# Nanobody mutations at a tryptophan-bearing site on a DUF982 protein

A tryptophan near the N terminus marks this site on the target, a DUF982 domain-containing protein from an unclassified Mesorhizobium. Every structure and binding effect described here is a computational prediction, not a measurement.

Target sequence: MNEGWFAKPVSIAVGFTGEIRNVSSARQAMIILDHHWPDEGTAKYVEARHSCLDVLHGTKAADIAREAFAAAAREARILVE

Starting nanobody: QVQLQESGGGVVGPGGSLRLACAFSGRTDAIDFIAWFRQTPGEERDFVAAIERSTGSTSYGDFVEGRFTITRDNAKNTVNLQMNFLKPEDTADYYCAAIIFLSEVDAKFYWGQGTQVTVSS

Co-folded model of the target and the binder:
């Protein structure tokens, strides 16, 4: 199984306390997208999820999924810059 | 905390080999993975290889193409990267990182200082 390590984490604030998570791989990003995402109806959410799946299947570079995940997190207003 | 120090970088000709080492100390029982990344000037760091401390399971970046091998020596608290058939495009600073999971969705990286690999054309 491919972890899809990011060289630079994507920091997000999720949960009712706003705890900061340093999401460091496509596998971690998938868990967030599947179980902790605030709004699953956007095109950027869909693109991020697709990109992370491709990384887990070994068909996409992790950095591409990282960028897609960060863009979705920014749109959802949970990205910690 | 975890401290890391890379060694083994240098200058080689195309097709040559180098063996990098990452020595780590401190709270080593908490480490989940040791990984190698590389960076060329003006670029983001690229994933090279990782090894899971508990199982020895390994993974590699696509550009490795079977040329590099990551191994561990738990007795010496070191992880090595054997690099064979080196190409000019492998020229970079190579960094090791210790990765500790804080949760299933949160990880902490501790980075070494880097070691330069130069493959002259």
């Amino acid at each position: 199984m491919n972890e899809g390590w990011f060289a630079k984490p994507v920091s997000i604030a999720v949960g009712f306390t706003g705890e900061i998570r340093n999401v460091s791989s496509a596998r971690q990003a998938m868990i967030i997208l599947d179980h902790h995402w605030p709004d699953e109806g956007t095109a950027k959410y869909v693109e991020a999820r697709h990109s992370c799946l491709d990384v887990l299947h070994g068909t996409k570079a992790a950095d591409i999924a990282r960028e897609a995940f960060a863009a979705a997190a920014r749109e959802a207003r949970i990205l910690v810059e | 905390q975890v401290q890391l120090q890379e060694s083994g970088g240098g200058v080689v000709g195309p097709g040559g080999s180098l063996r990098l080492a990452c020595a780590f100390s401190g709270r080593t029982d908490a480490i989940d993975f040791i990984a190698w990344f590389r960076q060329t000037p003006g670029e983001e760091r690229d994933f090279v290889a990782a090894i899971e401390r508990s199982t020895g399971s390994t993974s590699y970046g696509d550009f490795v193409e079977g040329r590099f091998t990551i191994t561990r020596d738990n007795a010496k608290n070191t992880v090595n990267l054997q690099m064979n058939f080196l190409k000019p495009e492998d020229t970079a600073d190579y960094y090791c990182a210790a990765i500790i999971f804080l949760s299933e969705v949160d990880a902490k990286f501790y980075w070494g200082q880097g070691t330069q690999v130069t493959v002259s054309s």

Numbering is sequential along each chain, not by an antibody scheme. Initially, binder Phe33, Phe47, Ile99, Phe101 and Phe109 surround target Trp5, while CDR3 residues 104 to 107 meet target Arg21, Asn22 and helical Ile31 and Ile32. Each candidate mutates the incumbent, the best binder so far, and is compared with it.

## Candidate 1

Swapping aspartate 106 to serine is predicted to leave the nanobody a stronger binder. This CDR3 serine keeps the hydrogen bond to the target's Asn22 backbone and the packing against Arg21, though it packs less on Asn22. A small, neutral hydroxyl apparently suffices. Ser106 is carried forward.

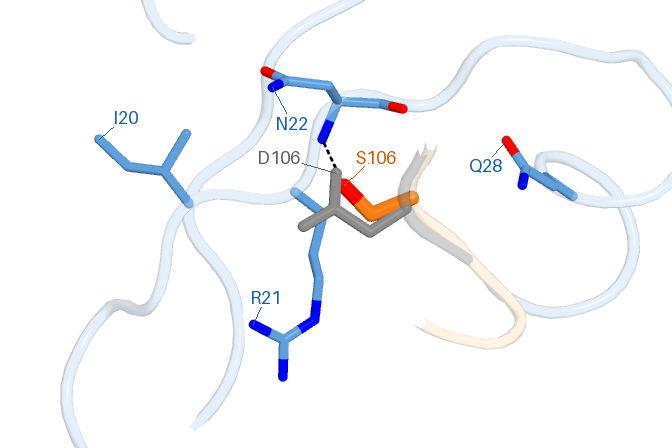
Aspartate 106 (old, gray) to serine (new, orange), beside target Arg21 and Asn22 (blue). The close-ups each come from a single predicted structure, whose polar contacts are dashed; only those that persist from model to model count as bonds in the text.

## Candidate 2

Predicted binding under serine 59 to glutamine, glutamate 104 to arginine and serine 106 to alanine is greatly impaired. No reliable complex emerges. Alanine cannot make serine's hydrogen bond to target Asn22, a plausible cause, though the lightly contacting positions 59 (CDR2) and 104 also change.

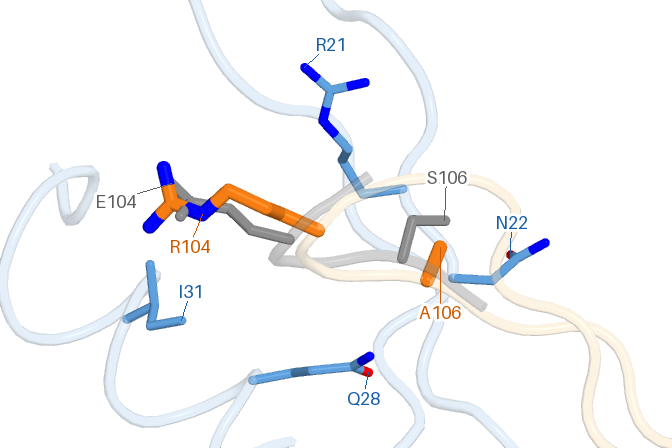
Serine 106 to alanine and glutamate 104 to arginine, with target Arg21, Asn22 and Ile31.

## Candidate 3

With isoleucine 99 to leucine, serine 103 to lysine and valine 105 to alanine, the binder is expected to bind far less avidly. Its placement becomes uncertain. Ile99 rests on target Trp5 and Val105 on target Arg21, Ile31 and Ile32, so reshaping one and shortening the other may loosen both hydrophobic patches.

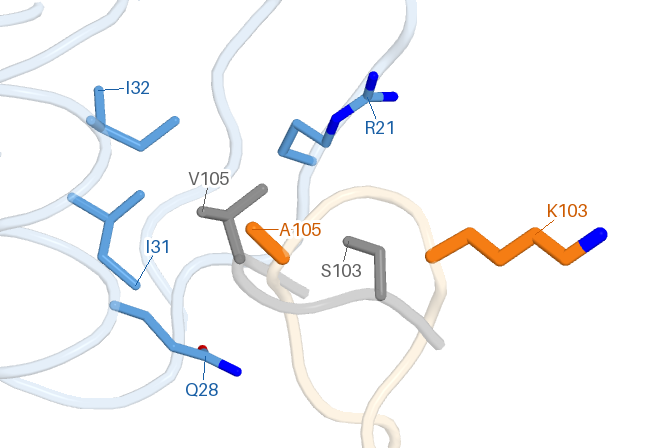
Valine 105 to alanine and serine 103 to lysine, overlaid on the earlier pose near target Arg21, Ile31 and Ile32.

## Candidate 4

Swapping serine 59 to tyrosine, glutamate 104 to tryptophan and serine 106 to tyrosine gives a much weaker predicted binder. It finds no dependable orientation. The rings may crowd the interface, particularly where Ser106 meets the target backbone.

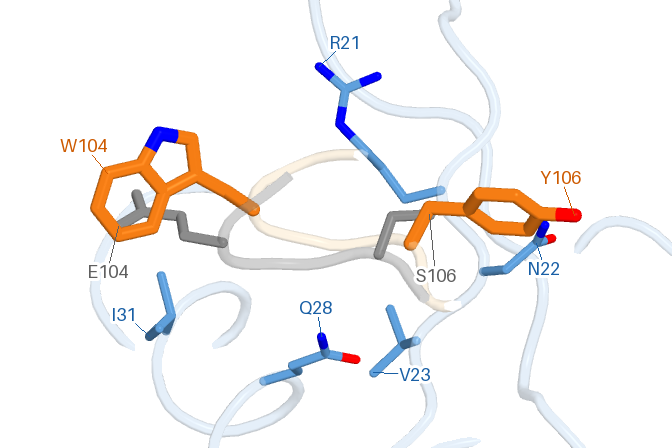
Serine 106 to tyrosine and glutamate 104 to tryptophan, overlaid on the earlier pose near target Asn22 and Ile31.

## Candidate 5

Modelled binding under phenylalanine 33 to tryptophan, isoleucine 34 to valine and lysine 108 to threonine is improved. The larger CDR1 ring at 33 keeps target Trp5 and also reaches Glu3, while binder Ala107 gains a backbone hydrogen bond to target Ser24. Positions 34 and 108 make no lasting contact but could act indirectly. All three mutations are carried forward.

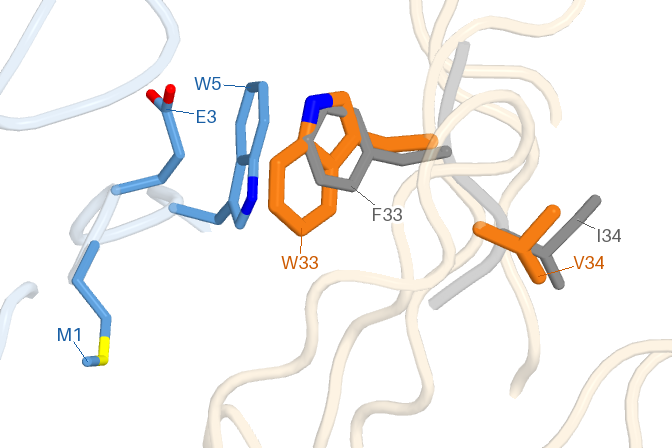
Phenylalanine 33 to tryptophan and isoleucine 34 to valine, with target Glu3 and Trp5.

## Candidate 6

With isoleucine 99 to threonine, leucine 102 to phenylalanine and serine 106 to leucine, predicted binding is far less avid. No convincing arrangement is found. Threonine offers target Trp5 less nonpolar surface, and leucine cannot hydrogen-bond to target Asn22, which residue 102 only grazes in the incumbent.

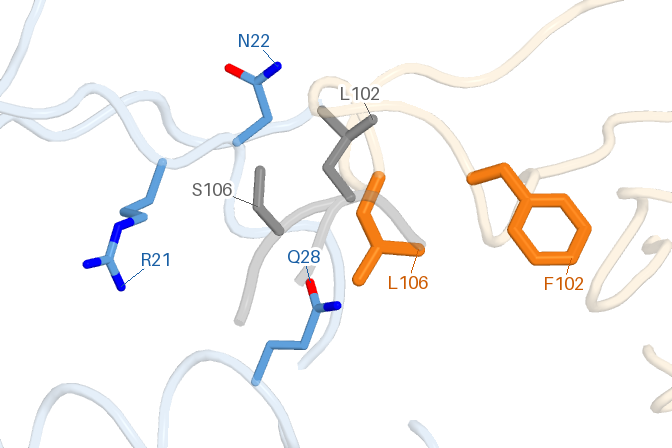
Serine 106 to leucine and leucine 102 to phenylalanine, overlaid on the earlier pose near target Arg21 and Asn22.

## Candidate 7

Swapping threonine 55 to aspartate, phenylalanine 101 to leucine and phenylalanine 109 to leucine yields a stronger predicted binder. Both CDR3 leucines touch the target only lightly where the rings packed on Trp5, and CDR2 position 55 stays out of contact. Binder Ser59, however, now hydrogen-bonds to target Asn2 and the Glu3 backbone. Less bulk around Trp5 may let the target's N-terminal loop settle against CDR2. The incumbent takes all three mutations.

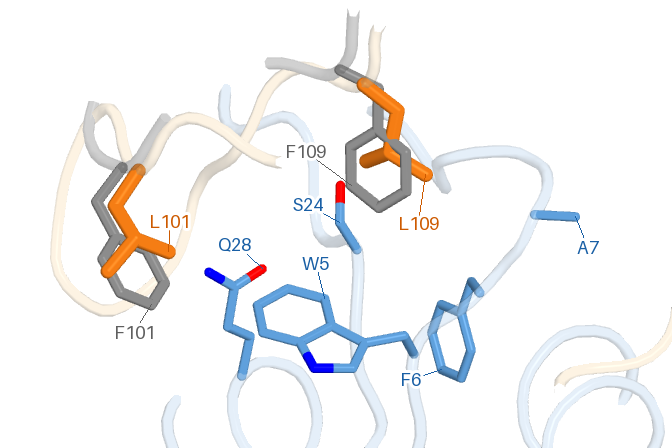
Phenylalanines 101 and 109 to leucine, with target Trp5, Phe6, Ala7 and Ser24.

## Candidate 8

Computed binding under aspartate 29 to proline, serine 54 to isoleucine and isoleucine 100 to tyrosine is severely impaired. These positions, one in each CDR, have no persistent target contact before or after, so contacts do not explain the result.

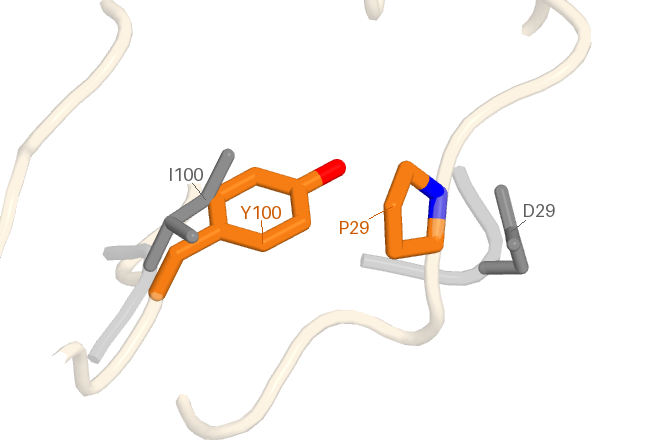
Aspartate 29 to proline and isoleucine 100 to tyrosine, with no target residue close enough to draw.

## Candidate 9

With tryptophan 33 to histidine, glutamate 104 to tyrosine and alanine 107 to serine, the binder is predicted to bind much less avidly. Tyr104 and Ser107 add hydrogen bonds to target His36 and Gln28, respectively. However, the smaller His33 loses target Glu3, binder Ser59 releases target Asn2, and framework Glu44 loses its salt bridge with target Lys8. The new bonds apparently cannot compensate.

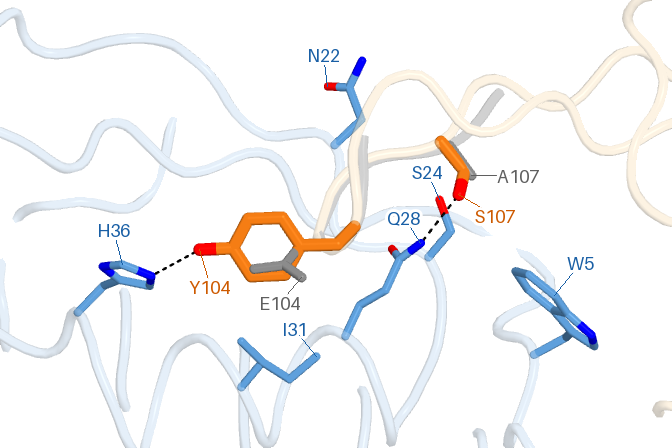
Alanine 107 to serine and glutamate 104 to tyrosine, with target Gln28, Ile31 and His36.

## Candidate 10

Swapping isoleucine 99 to threonine, leucine 102 to lysine and serine 106 to histidine is expected to leave a far weaker binder. The docking is unresolved. Histidine is polar but may be too large beside target Asn22, and threonine again reduces the nonpolar surface facing target Trp5.

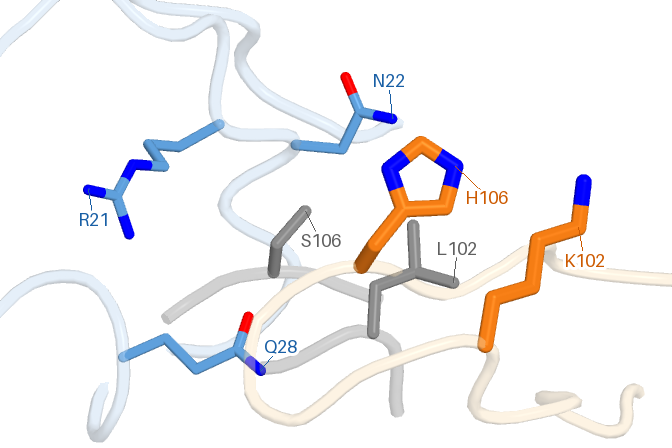
Serine 106 to histidine and leucine 102 to lysine, overlaid on the earlier pose near target Arg21 and Asn22.

## Candidate 11

Predicted binding under leucine 102 to histidine, valine 105 to histidine and serine 106 to tyrosine is sharply impaired. No trustworthy complex forms. A polar ring probably suits target Ile31 and Ile32 less than valine does, although the simultaneous changes obscure its share.

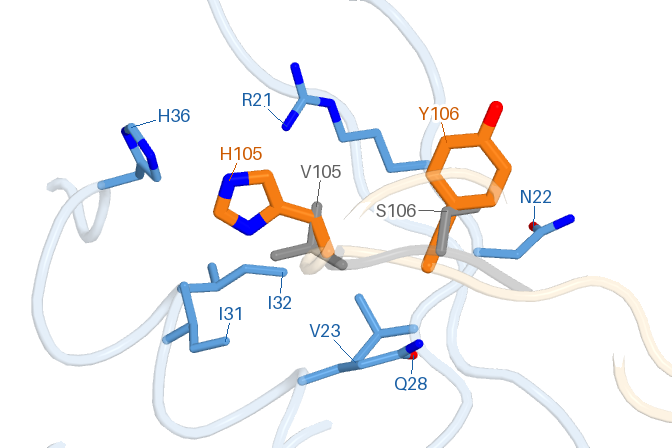
Valine 105 to histidine and serine 106 to tyrosine, with target Asn22, Ile31 and Ile32.

## Candidate 12

With serine 59 to threonine, leucine 102 to lysine and leucine 109 to valine, modelled binding is far less avid. Thr59 merely brushes target Asn2, without serine's hydrogen bonds, while Lys102 and Val109 lose light contacts. Binder Trp33, Glu44 and Tyr60 also lose their holds on target Glu3, Lys8 and Asn2, respectively, suggesting a loosened N-terminal loop.

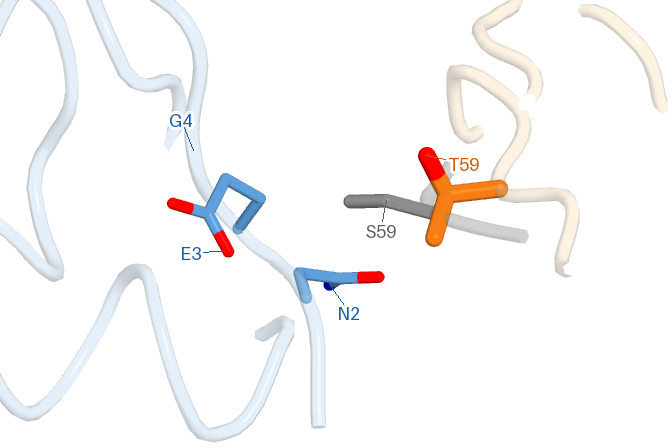
Serine 59 to threonine, with target Asn2, Glu3 and Gly4.

## Candidate 13

Swapping serine 106 to tyrosine leaves a much weaker predicted binder. This mutation alone removes any well-defined binding mode, and could account for candidates 4 and 11. Tyrosine retains a hydroxyl, but its ring probably cannot fit where serine reaches the target's Asn22 backbone.

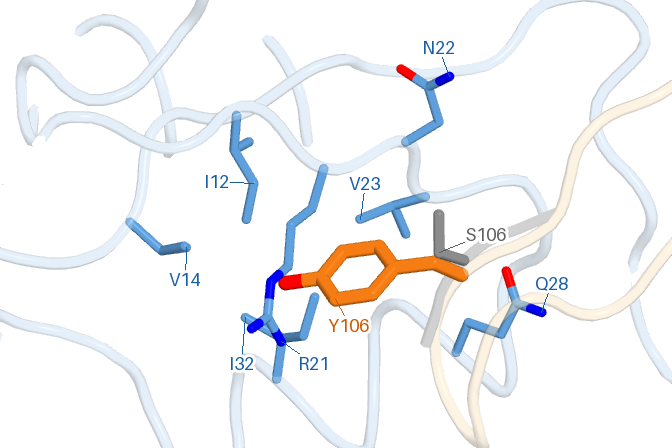
Serine 106 to tyrosine, with target Arg21, Asn22 and Val23.

## Candidate 14

Computed binding under serine 59 to proline, leucine 101 to phenylalanine and valine 105 to glutamate is greatly impaired. Phe101 regains target Trp5, and Glu105 forms a salt bridge with target Arg21, though it places charge against Ile31 and Ile32. Proline cannot make Ser59's hydrogen bonds, and binder Tyr60 and Asp62 lose contacts too. These costs seem to outweigh the gains.

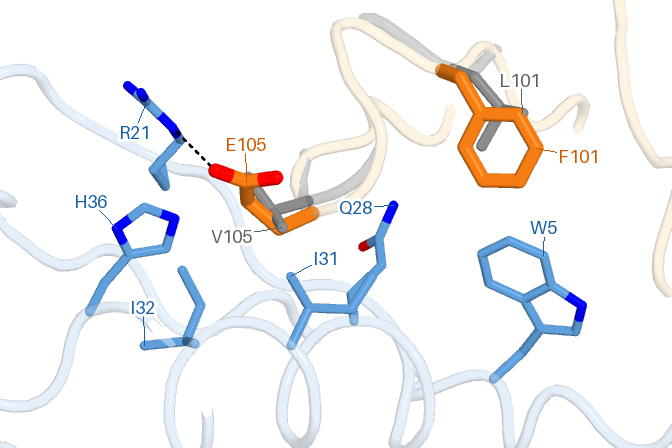
Valine 105 to glutamate and leucine 101 to phenylalanine, with target Trp5, Arg21, Ile31 and Ile32.

## Candidate 15

With tryptophan 33 to phenylalanine, leucine 101 to phenylalanine and serine 106 to aspartate, the binder is expected to bind far less avidly. These reversions restore packing between residue 101 and target Trp5 and keep the bond to target Asn22. However, residue 33 loses target Glu3, and binder Ser59 loses both Asn2 and Glu3, again implicating the N-terminal loop.

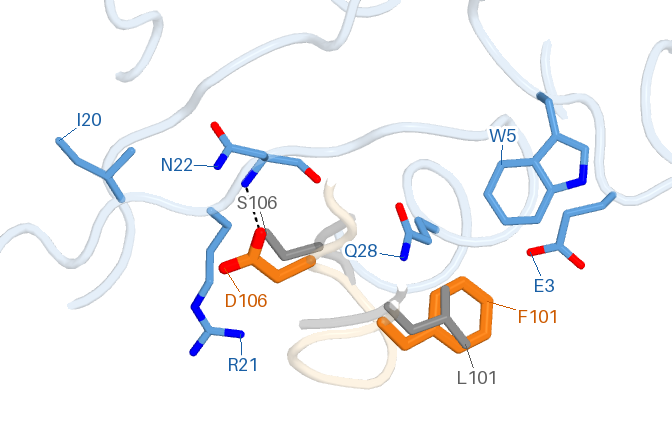
Serine 106 to aspartate and leucine 101 to phenylalanine, with target Trp5, Arg21 and Asn22.

## Candidate 16

Swapping aspartate 29 to proline is predicted to leave an about equally good binder. The position stays out of contact, although framework Phe47 gains packing on target Gly4. Candidate 8's decline therefore probably involves position 54 or 100. The incumbent keeps Asp29.

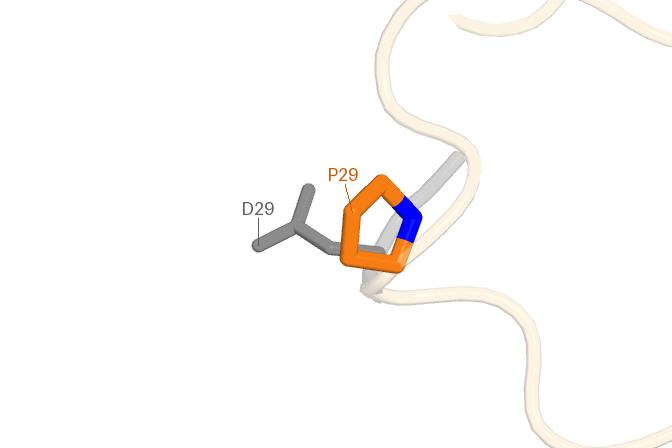
Aspartate 29 to proline, with no target residue close enough to draw.

## Candidate 17

Modelled binding under leucine 101 to tyrosine, serine 106 to aspartate and alanine 107 to serine is severely impaired. The new side chains hydrogen-bond to target Glu3, Asn22 and Gln28, respectively. Yet residue 107 loses its bond to target Ser24, binder Trp33 leaves Glu3, and binder Ser59 releases Asn2. As in candidates 14 and 15, a ring at 101 accompanies a looser hold on the N-terminal loop, though it is never tested alone.

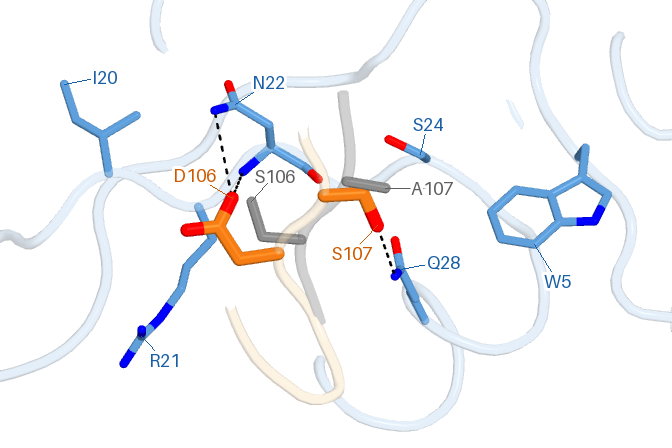
Serine 106 to aspartate and alanine 107 to serine, with target Asn22, Ser24 and Gln28.

## What the target wants

Candidate 7 is the best overall, with a confidently modelled interface and far better predicted binding than the starting nanobody. It carries Trp33, Val34, Asp55, Leu101, Ser106, Thr108 and Leu109.

Final sequence: QVQLQESGGGVVGPGGSLRLACAFSGRTDAIDWVAWFRQTPGEERDFVAAIERSDGSTSYGDFVEGRFTITRDNAKNTVNLQMNFLKPEDTADYYCAAIILLSEVSATLYWGQGTQVTVSS

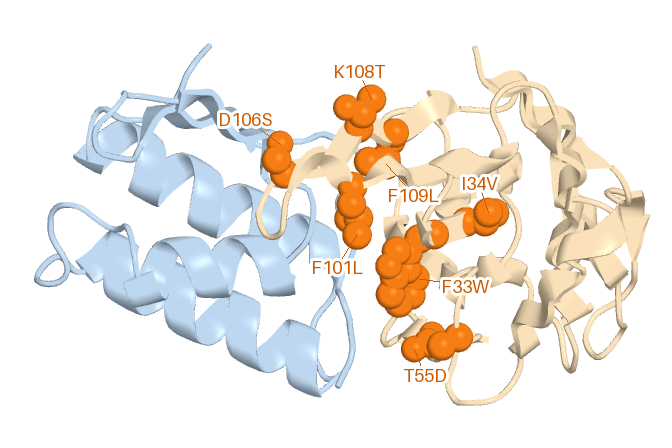
The final complex, target pale blue and binder pale orange, with side chains that differ from the start as orange spheres.

The predictions favor a hydrophobic cradle for target Trp5, built from binder Trp33, Phe37, Phe47 and Ile99, with leucines at 101 and 109. They also favor a polar hold on the same loop, with binder Ser59 and Tyr60 bonding to target Asn2 and binder Glu44 pairing with target Lys8.

In CDR3, they favor compact, nonpolar Val105 against target Ile31 and Ile32, and small, polar Ser106 beside target Asn22, where the backbone of binder Ala107 also pairs. Of these preferences, only that at 106 rests on single mutations. The predictions argue against bulk there, and against adding hydrogen bonds or salt bridges at the expense of the hold on the target's N-terminal loop.